Q: How can an antibody grip a site where hydrophobic side chains lie among charged ones, and where strand backbone offers hydrogen bonds that need well-aligned partners? The site spans strands, helices and loops of a RelE/ParE family toxin from a type II toxin-antitoxin system.

The target is: MTYKVILSTEVSQAIDSIHGYITTVLLSPQSAKNTVARILDGLKSLETFPEAGFDADEKIGLKINSKYPTRGKIIGQYILLYFIDQAQKTVFLSHLFHTKSDYVTLLQSKNNKNSKSSF

The starting antibody Fv is: VH: EVQLVQSGAEVKKPGESLKISCKGSGYTFTVGPIGWVRQMPGKGLEWMGDILLTVDVITYSEKFKVQVTISADKSISTAYLQWSSLKASDTAMYYCARIGLPMSFSSPNYVDYWGQGTLVTVSS VL: DIVMTQTPLSLSVTPGQPASISCRSSQSLYLILSGNLLHWYLQKPGQSPQLLIYKGSNRASGVPDRFSGSGSGTDFTLKISRVEAEDVGVYYCSQSAKNPRTFGQGTKVEIK

The two are predicted to dock like this:
């Protein structure tokens, strides 16, 4: 049974930024390609095993979506946050952060919209 | 055939509340996001925000985040746009819009279907 | 926010003549996994908008081949090879590369 894996605009931008940083700042275009390929391979496992990730709400100590558990997956130096829609067999990728970044603070600034916003 | 059918035109006074609707048919309503677009008289299009129905994620444009509420009732395939207190400056045409979900490993893209519009007139 | 700038804002065309509309964005709309996230919509008089071109160059279903889109990154063009009476309306470019989605100002196309 295979799930459809959909990127948010945030994840699409994050992958582009990762590629751009490695290419233009670290001057290592082959490493950039390899890194994006590794990320994509990590995403592909969610087509078959969407539930194999961990409970990111517990690890972060913050609930991002009021109705759906936030799943997490470590891919190399990155943490992926995502939601599973079991009924539609769809995985929605919410965020992709470097594991050493202050992503809890970044998530809190995004959640500082009005009380009806969730991610 | 995909259709988005919006509620009828509204004439309101400042301070009144309003909830307009967008009913989807001809597809599985919960698959992709529904967005809302404002067009003030004689002006262009402005994206207000959207709701990703599968996981109930709502995204607002900053300009609109405290002015309106976006919601949905999945059991009747309907999305809503709501004001708690209308202003004369809310007079506009409001469109709902379906954002097409692409193939796997892509982000949501373009609007592929539009509602017919709901004219909201707010006057003293 | 990404600013979308259309030129011209108004265009008067003799039937059968070509038309060209430019759309420029304040930052690149190209994303490595998604391509160019620039789309064109037509709003005919008294109607809701309709999708014309998606991802820079792809025609939506039912759109005649006299419409074509081109460009990449920050510069995009919509061309109509031979304008017909039914092509009258306001054309909008729009980006979905970065939230919030934004539209150009619109280009009004009229028959002269």
């Amino acid at each position: 049974m295979t799930y459809k894996v959909i990127l948010s605009t945030e994840v699409s931008q994050a992958i582009d930024s990762i590629h751009g940083y490695i290419t233009t700042v670290l001057l290592s275009p082959q490493s950039a390609k390899n890194t994006v390929a590794r990320i994509l391979d990590g995403l592909k496992s969610l087509e078959t095993f969407p539930e194999a990730g961990f409970d990111a709400d517990e690890k972060i100590g913050l609930k991002i979506n009021s109705k759906y558990p936030t799943r997490g997956k470590i891919i190399g130096q990155y943490i992926l946050l995502y939601f599973i829609d079991q009924a539609q067999k769809t995985v929605f990728l919410s965020h992709l952060f470097h594991t050493k970044s202050d992503y809890v603070t970044l998530l809190q600034s995004k959640n500082n919209k009005n009380s009806k916003s969730s991610f | 055939e995909v259709q988005l059918v919006q509620s009828g035109a509204e004439v309101k006074k400042p301070g009144e509340s309003l909830k307009i609707s967008c009913k989807g048919s001809g597809y599985t309503f919960t698959v992709g996001p529904i967005g809302w677009v404002r067009q003030m008289p004689g002006k262009g299009l402005e994206w207000m925000g959207d709701i990703l129905l599968t996981v109930d994620v709502i995204t607002y444009s900053e300009k609109f985040k405290v002015q309106v509420t976006i919601s949905a009732d999945k059991s009747i395939s309907t999305a809503y746009l709501q004001w708690s207190s209308l202003k004369a400056s809310d007079t506009a045409m409001y469109y709902c819009a379906r954002i097409g979900l692409p193939m796997s490993f892509s982000s949501p893209n373009y609007v592929d279907y539009w509602g017919q519009g709901t004219l909201v007139t707010v006057s003293s | 926010d990404i600013v979308m700038t259309q030129t011209p804002l108004s265009l008067s065309v003799t039937p059968g003549q070509p038309a060209s509309i430019s759309c420029r964005s304040s930052q690149s709309l190209y994303l490595i996994l998604s391509g160019n996230l620039l789309h064109w919509y037509l709003q005919k008089p008294g109607q809701s908008p309709q999708l014309l071109i998606y991802k820079g160059s792809n025609r939506a279903s039912g759109v005649p081949d006299r419409f074509s889109g081109s460009g990449s990154g920050t510069d995009f063009t919509l061309k109509i090879s031979r304008v017909e009476a039914e092509d009258v309306g306001v054309y909008y470019c729009s980006q979905s590369a970065k939230n919030p989605r934004t539209f150009g100002q619109g280009t009004k196309v009229e028959i002269k």

A: It has to cover the greasy surfaces while keeping the polar groups satisfied. All structures and binding effects discussed here are inferred by computation, not observed. Binder residues carry H: for the heavy chain or L: for the light, target residues have no prefix, and numbering is sequential along each chain.

Q: The first round is L:L31V, in CDR-L1. What happens?

A: Predicted binding is far weaker, so leucine stays. It rests against S12 and D16 on a target helix, whereas the valine variant cannot be placed reliably on the target. Valine is shorter and branches nearer the backbone, so it may fall short of the helix or distort the loop.

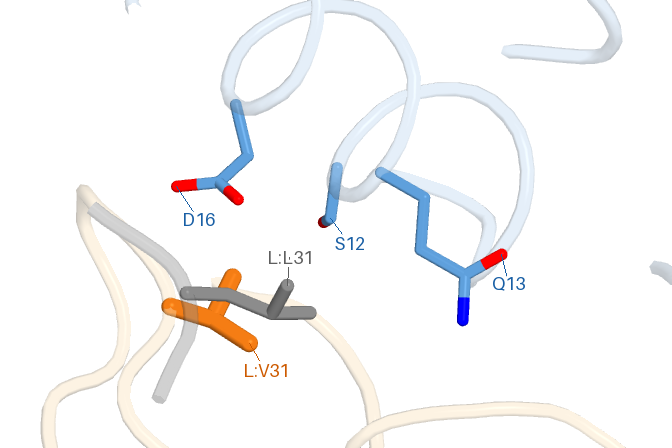
L:L31V beside the target's S12, Q13 and D16, with the old side chain gray, the new one orange and target residues blue. Here and below, any dashes link polar atoms that lie close in one sampled model; only those that persist from model to model count as bonds in the text.

Q: What about L:S96L, in CDR-L3?

A: This also makes predicted binding much weaker and is dropped. The serine only grazes T9, and leucine yields no trustworthy binding geometry. So faint a contact hardly explains the loss; perhaps the larger side chain crowds the antibody's own loops.

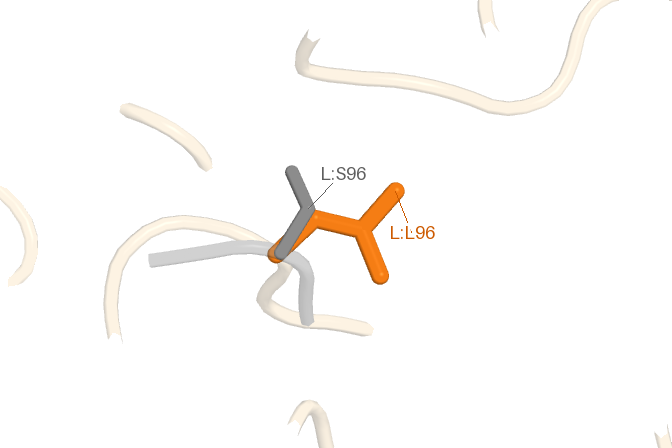
L:S96L, with no target residue near enough to draw.

Q: And H:S107E, in CDR-H3?

A: With glutamate, predicted binding is far weaker, leaving the starting design as the baseline. The serine lies against L7, and the variant has no dependable placement. A plausible cause is the cost of stripping water from a charge beside a hydrophobic strand residue.

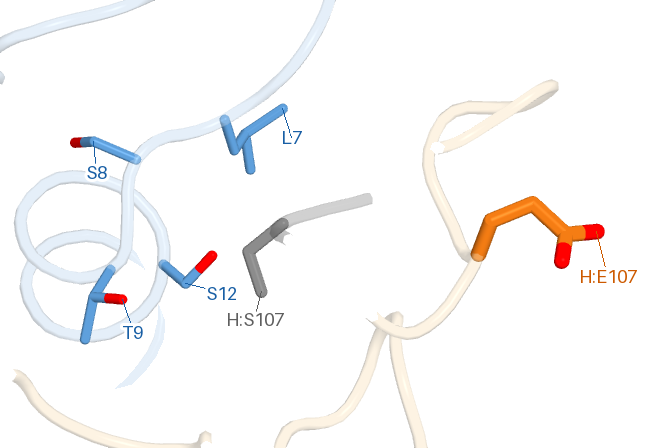
H:S107E laid onto the earlier design's pose, near L7, S8, T9 and S12.

Q: How does H:V55F fare, in CDR-H2?

A: Predicted binding is stronger, and this becomes the baseline. Valine contacts Y68, F83 and F92 and makes a backbone hydrogen bond to N65. Phenylalanine keeps all that and reaches I84, D85 and T90, probably filling the patch better. Elsewhere, H:V57 meets F92, while H:S104 loses its hydrogen bond to the V5 backbone.

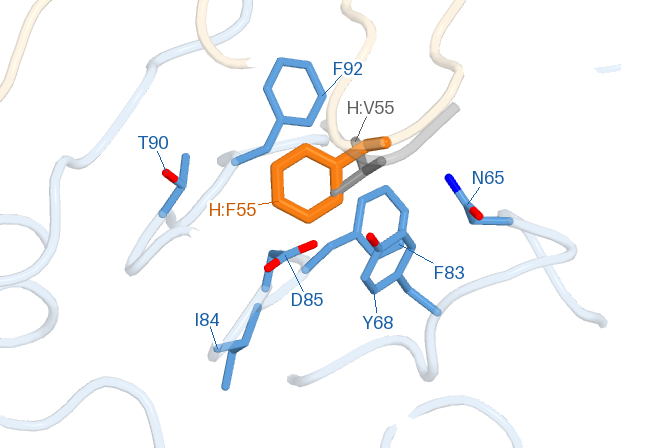
H:V55F among N65, Y68, F83, I84, D85, T90 and F92.

Q: What does H:F55L do at the same position?

A: Predicted binding is about the same, and phenylalanine stays. Leucine retains the N65 bond and the aromatic neighbors Y68, F83 and F92, but trades I84, D85 and T90 for F119. Other contacts shift too, with H:T54 gaining a backbone bond to K67 and H:T30 losing its bond to Q88. A ring is apparently not essential here.

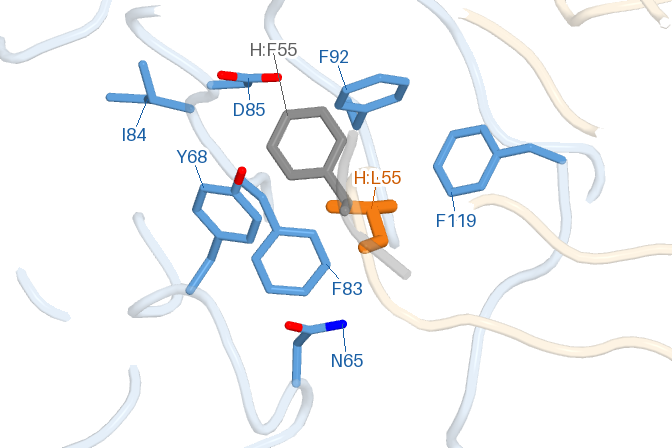
H:F55L with N65, Y68, F83, I84, D85, F92 and F119.

Q: The next round is H:S106I, in CDR-H3. How does it compare?

A: There is little change in predicted binding, so serine remains. Its backbone pairs with those of V5 and L7, whereas isoleucine merely brushes L7. H:L52 gains a contact with I6, but the contacts do not clearly explain why losing those bonds costs so little.

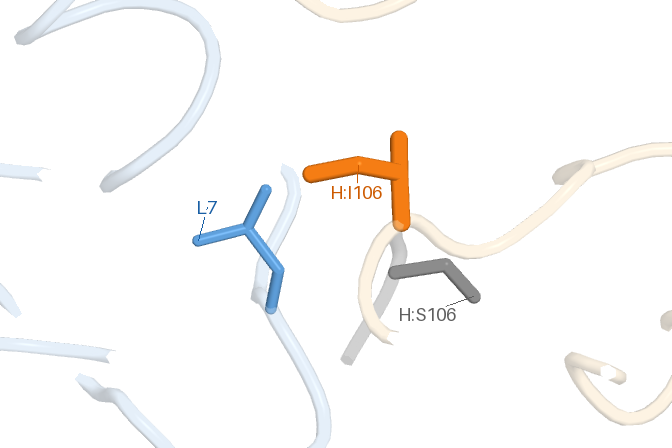
H:S106I beside L7.

Q: What comes of L:N99S, in CDR-L3?

A: Predicted binding holds level, and asparagine stays. It rests on T9, while the smaller serine only skims T9 and S118. H:T59 picks up S117 and S118 as H:Y60 lets go of K116, exchanges along the target's tail that may offset one another.

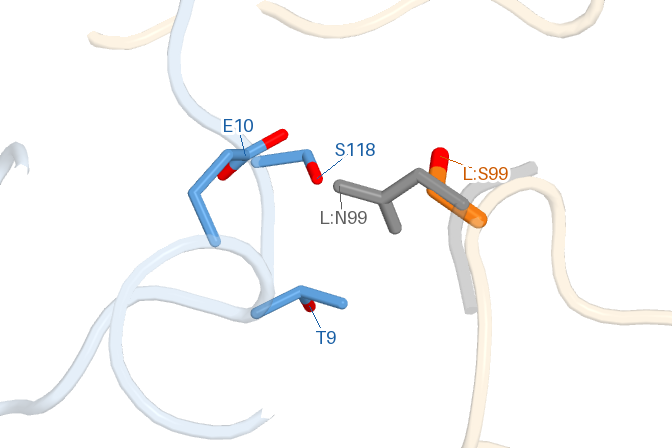
L:N99S near T9, E10 and S118.

Q: Back in CDR-H2, what about H:F55M?

A: Methionine gives weaker predicted binding and is not kept. It still touches Y68, F83 and F92, but loses the N65 bond along with I84, D85 and T90. Leucine gives up those three contacts without penalty, so the missing bond or methionine's flexibility is the likelier cause. Together, the variants suggest that this patch prefers more bulk than valine offers, in a fairly rigid form.

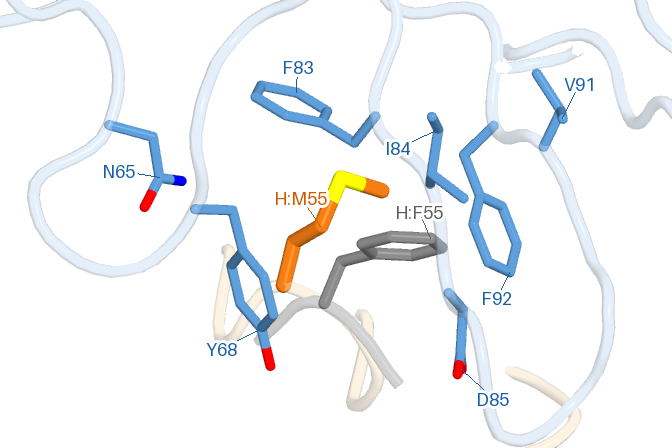
H:F55M with N65, Y68, F83, I84, D85, V91 and F92.

Q: And H:F105Y, in CDR-H3?

A: Predicted binding is essentially unchanged, and the baseline stands. Phenylalanine lies between the strand residues V5 and L7 and the helix residues L40 and L43. Tyrosine exchanges L40 for K44 and E47, hydrogen bonds to E47 and pairs its backbone with that of V5. The cost of taking a hydroxyl out of water may cancel these gains, as may the loss of the contacts of H:V57 with F92 and H:L101 with I6.

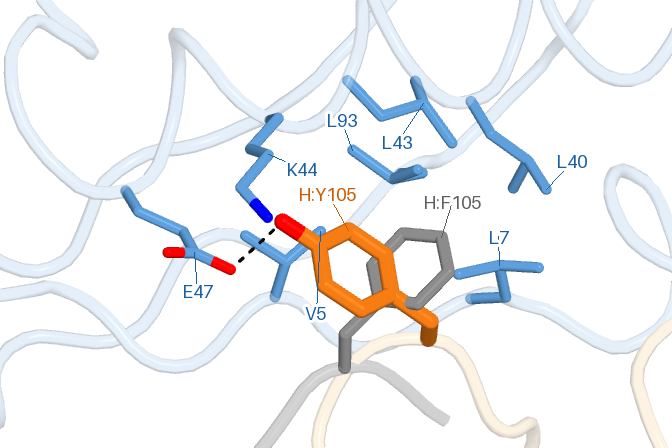
H:F105Y among V5, L7, L40, L43, K44, E47 and L93.

Q: What happens with H:S107L, in the same loop?

A: It leaves predicted binding much as it is, so serine is retained. In the current baseline, serine only just reaches L7 and S12, while leucine settles against L7 and T9. There seems to be room for a larger side chain, which suggests that the trouble with glutamate is its charge more than its size.

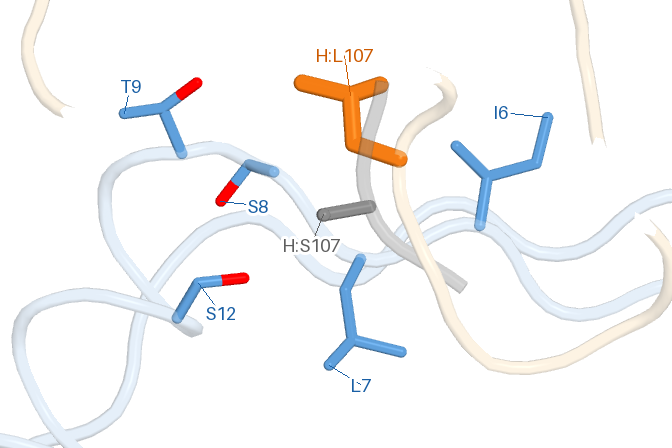
H:S107L near I6, L7, S8, T9 and S12.

Q: How about L:A97Q, in CDR-L3?

A: Predicted binding hardly moves, and alanine stays. Both residues hydrogen bond to Q13 through their backbone, which needs no particular side chain. H:T59 and L:N99 gain contacts with S118 on the target's tail, to no evident benefit.

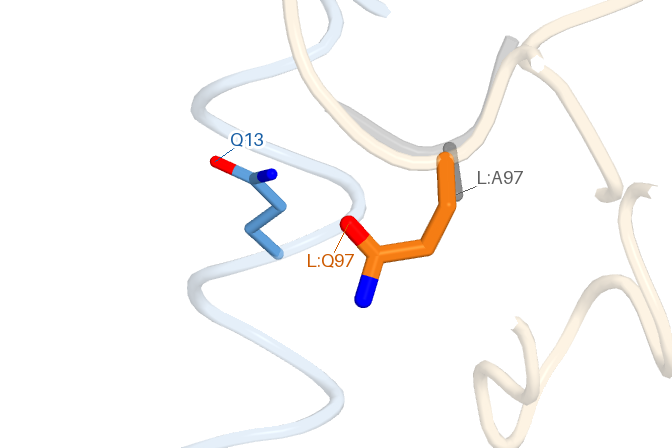
L:A97Q beside Q13.

Q: What does H:L101F do, in CDR-H3?

A: The substitution is neutral for predicted binding and is set aside. Leucine leans on I6, whereas phenylalanine leans on K4 in the same strand. This looks like a swap of one contact for another of similar worth.

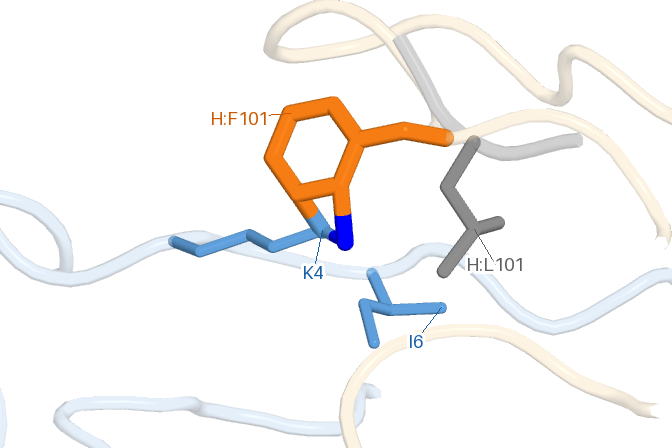
H:L101F with K4 and I6.

Q: And H:L53P, in CDR-H2?

A: Proline makes predicted binding stronger and joins H:F55 in the baseline. The leucine has no consistent contact with the target, and proline only grazes K67, so direct contacts do not explain the gain. Proline restricts the backbone and may hold the loop in a shape that suits its neighbors H:L52, H:T54 and H:F55. In CDR-H3, H:P108 also gains a contact with I6.

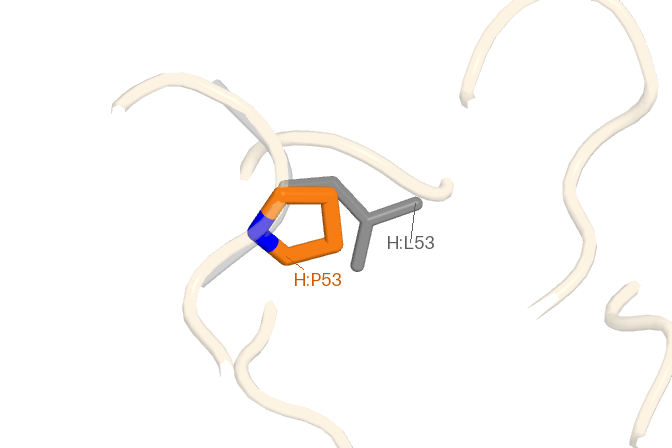
H:L53P, with no target residue close enough to show.

Q: How does H:F105L compare, in CDR-H3?

A: Predicted binding is stronger, and leucine is carried forward. In the preceding baseline, phenylalanine touches V5, L7, L40, L43 and K44. Leucine releases L7 and L40, adds E47 and pairs its backbone with that of V5. On either side, H:S104 regains its bond to the V5 backbone and H:S107 bonds to S12. The smaller side chain may let the whole loop sit better along the strand. Tyrosine also makes the V5 bond without any net gain, so that bond alone is unlikely to be the reason.

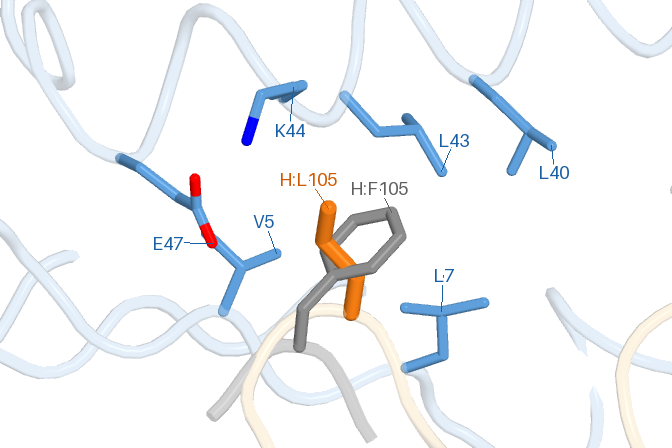
H:F105L among V5, L7, L40, L43, K44 and E47.

Q: What about H:G100N, in that loop?

A: Predicted binding stays about level, and glycine is kept. Neither residue has a lasting contact with the target, which probably explains the tolerance. H:V31 comes to rest on T90, with no apparent effect.

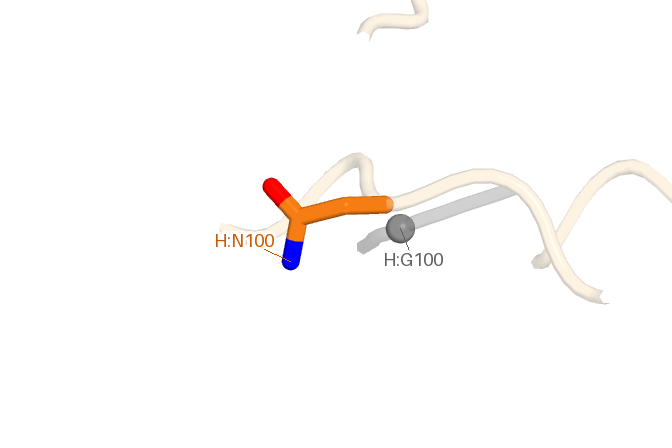
H:G100N, with no target residue within drawing range.

Q: And H:M103S, also in CDR-H3?

A: No real difference appears in predicted binding, so methionine remains. It only brushes K4, and serine brushes K4 and V5. The long side chain seems to contribute little to the interface.

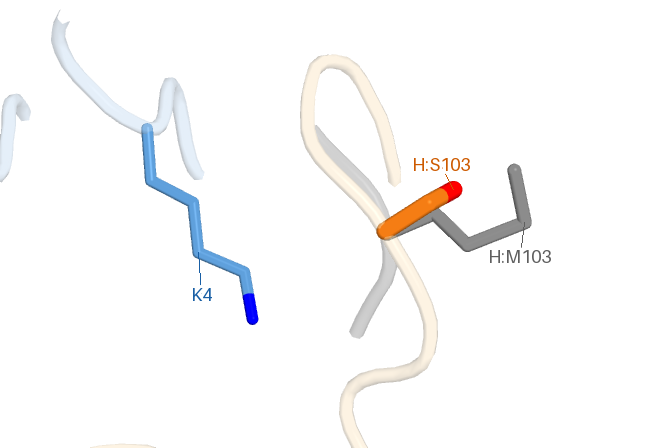
H:M103S beside K4.

Q: Which design comes out best overall?

A: The one carrying H:L53P, H:V55F and H:F105L. Its predicted binding is far stronger than that of the starting design, and its interface is modelled with confidence.

Its sequence is: VH: EVQLVQSGAEVKKPGESLKISCKGSGYTFTVGPIGWVRQMPGKGLEWMGDILPTFDVITYSEKFKVQVTISADKSISTAYLQWSSLKASDTAMYYCARIGLPMSLSSPNYVDYWGQGTLVTVSS VL: DIVMTQTPLSLSVTPGQPASISCRSSQSLYLILSGNLLHWYLQKPGQSPQLLIYKGSNRASGVPDRFSGSGSGTDFTLKISRVEAEDVGVYYCSQSAKNPRTFGQGTKVEIK

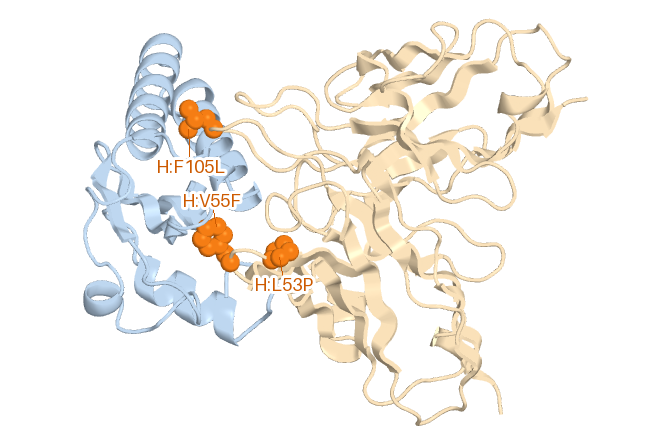
The whole final complex, with the target pale blue, the binder pale orange and the side chains from H:L53P, H:V55F and H:F105L as orange spheres.

Q: So what does this target want from a binder?

A: The predictions favor a grip on three regions. In CDR-H2, they favor phenylalanine or leucine at H:55 against Y68, F83 and F92, with the backbone bond to N65 intact. H:L52 and H:V57 help cover F92, H:D56 forms a salt bridge with K67, and proline at H:53 may steady the loop.

In CDR-H3, they favor backbone pairing with V5 and L7, with leucine in preference to an aromatic ring at H:105, between V5 and the helix bearing L43. Serines at H:104 and H:107 add hydrogen bonds, though the uncharged leucine is also tolerated at H:107.

On the light chain, they favor hydrophobic side chains at L:31, L:32 and L:33 along the helix bearing I15, D16 and H19, and a small residue at L:96.

The changes to avoid most are valine at L:31, leucine at L:96 and a negative charge at H:107, followed by valine or methionine at H:55. Extra contacts with the target's tail bring no clear gain in predicted binding.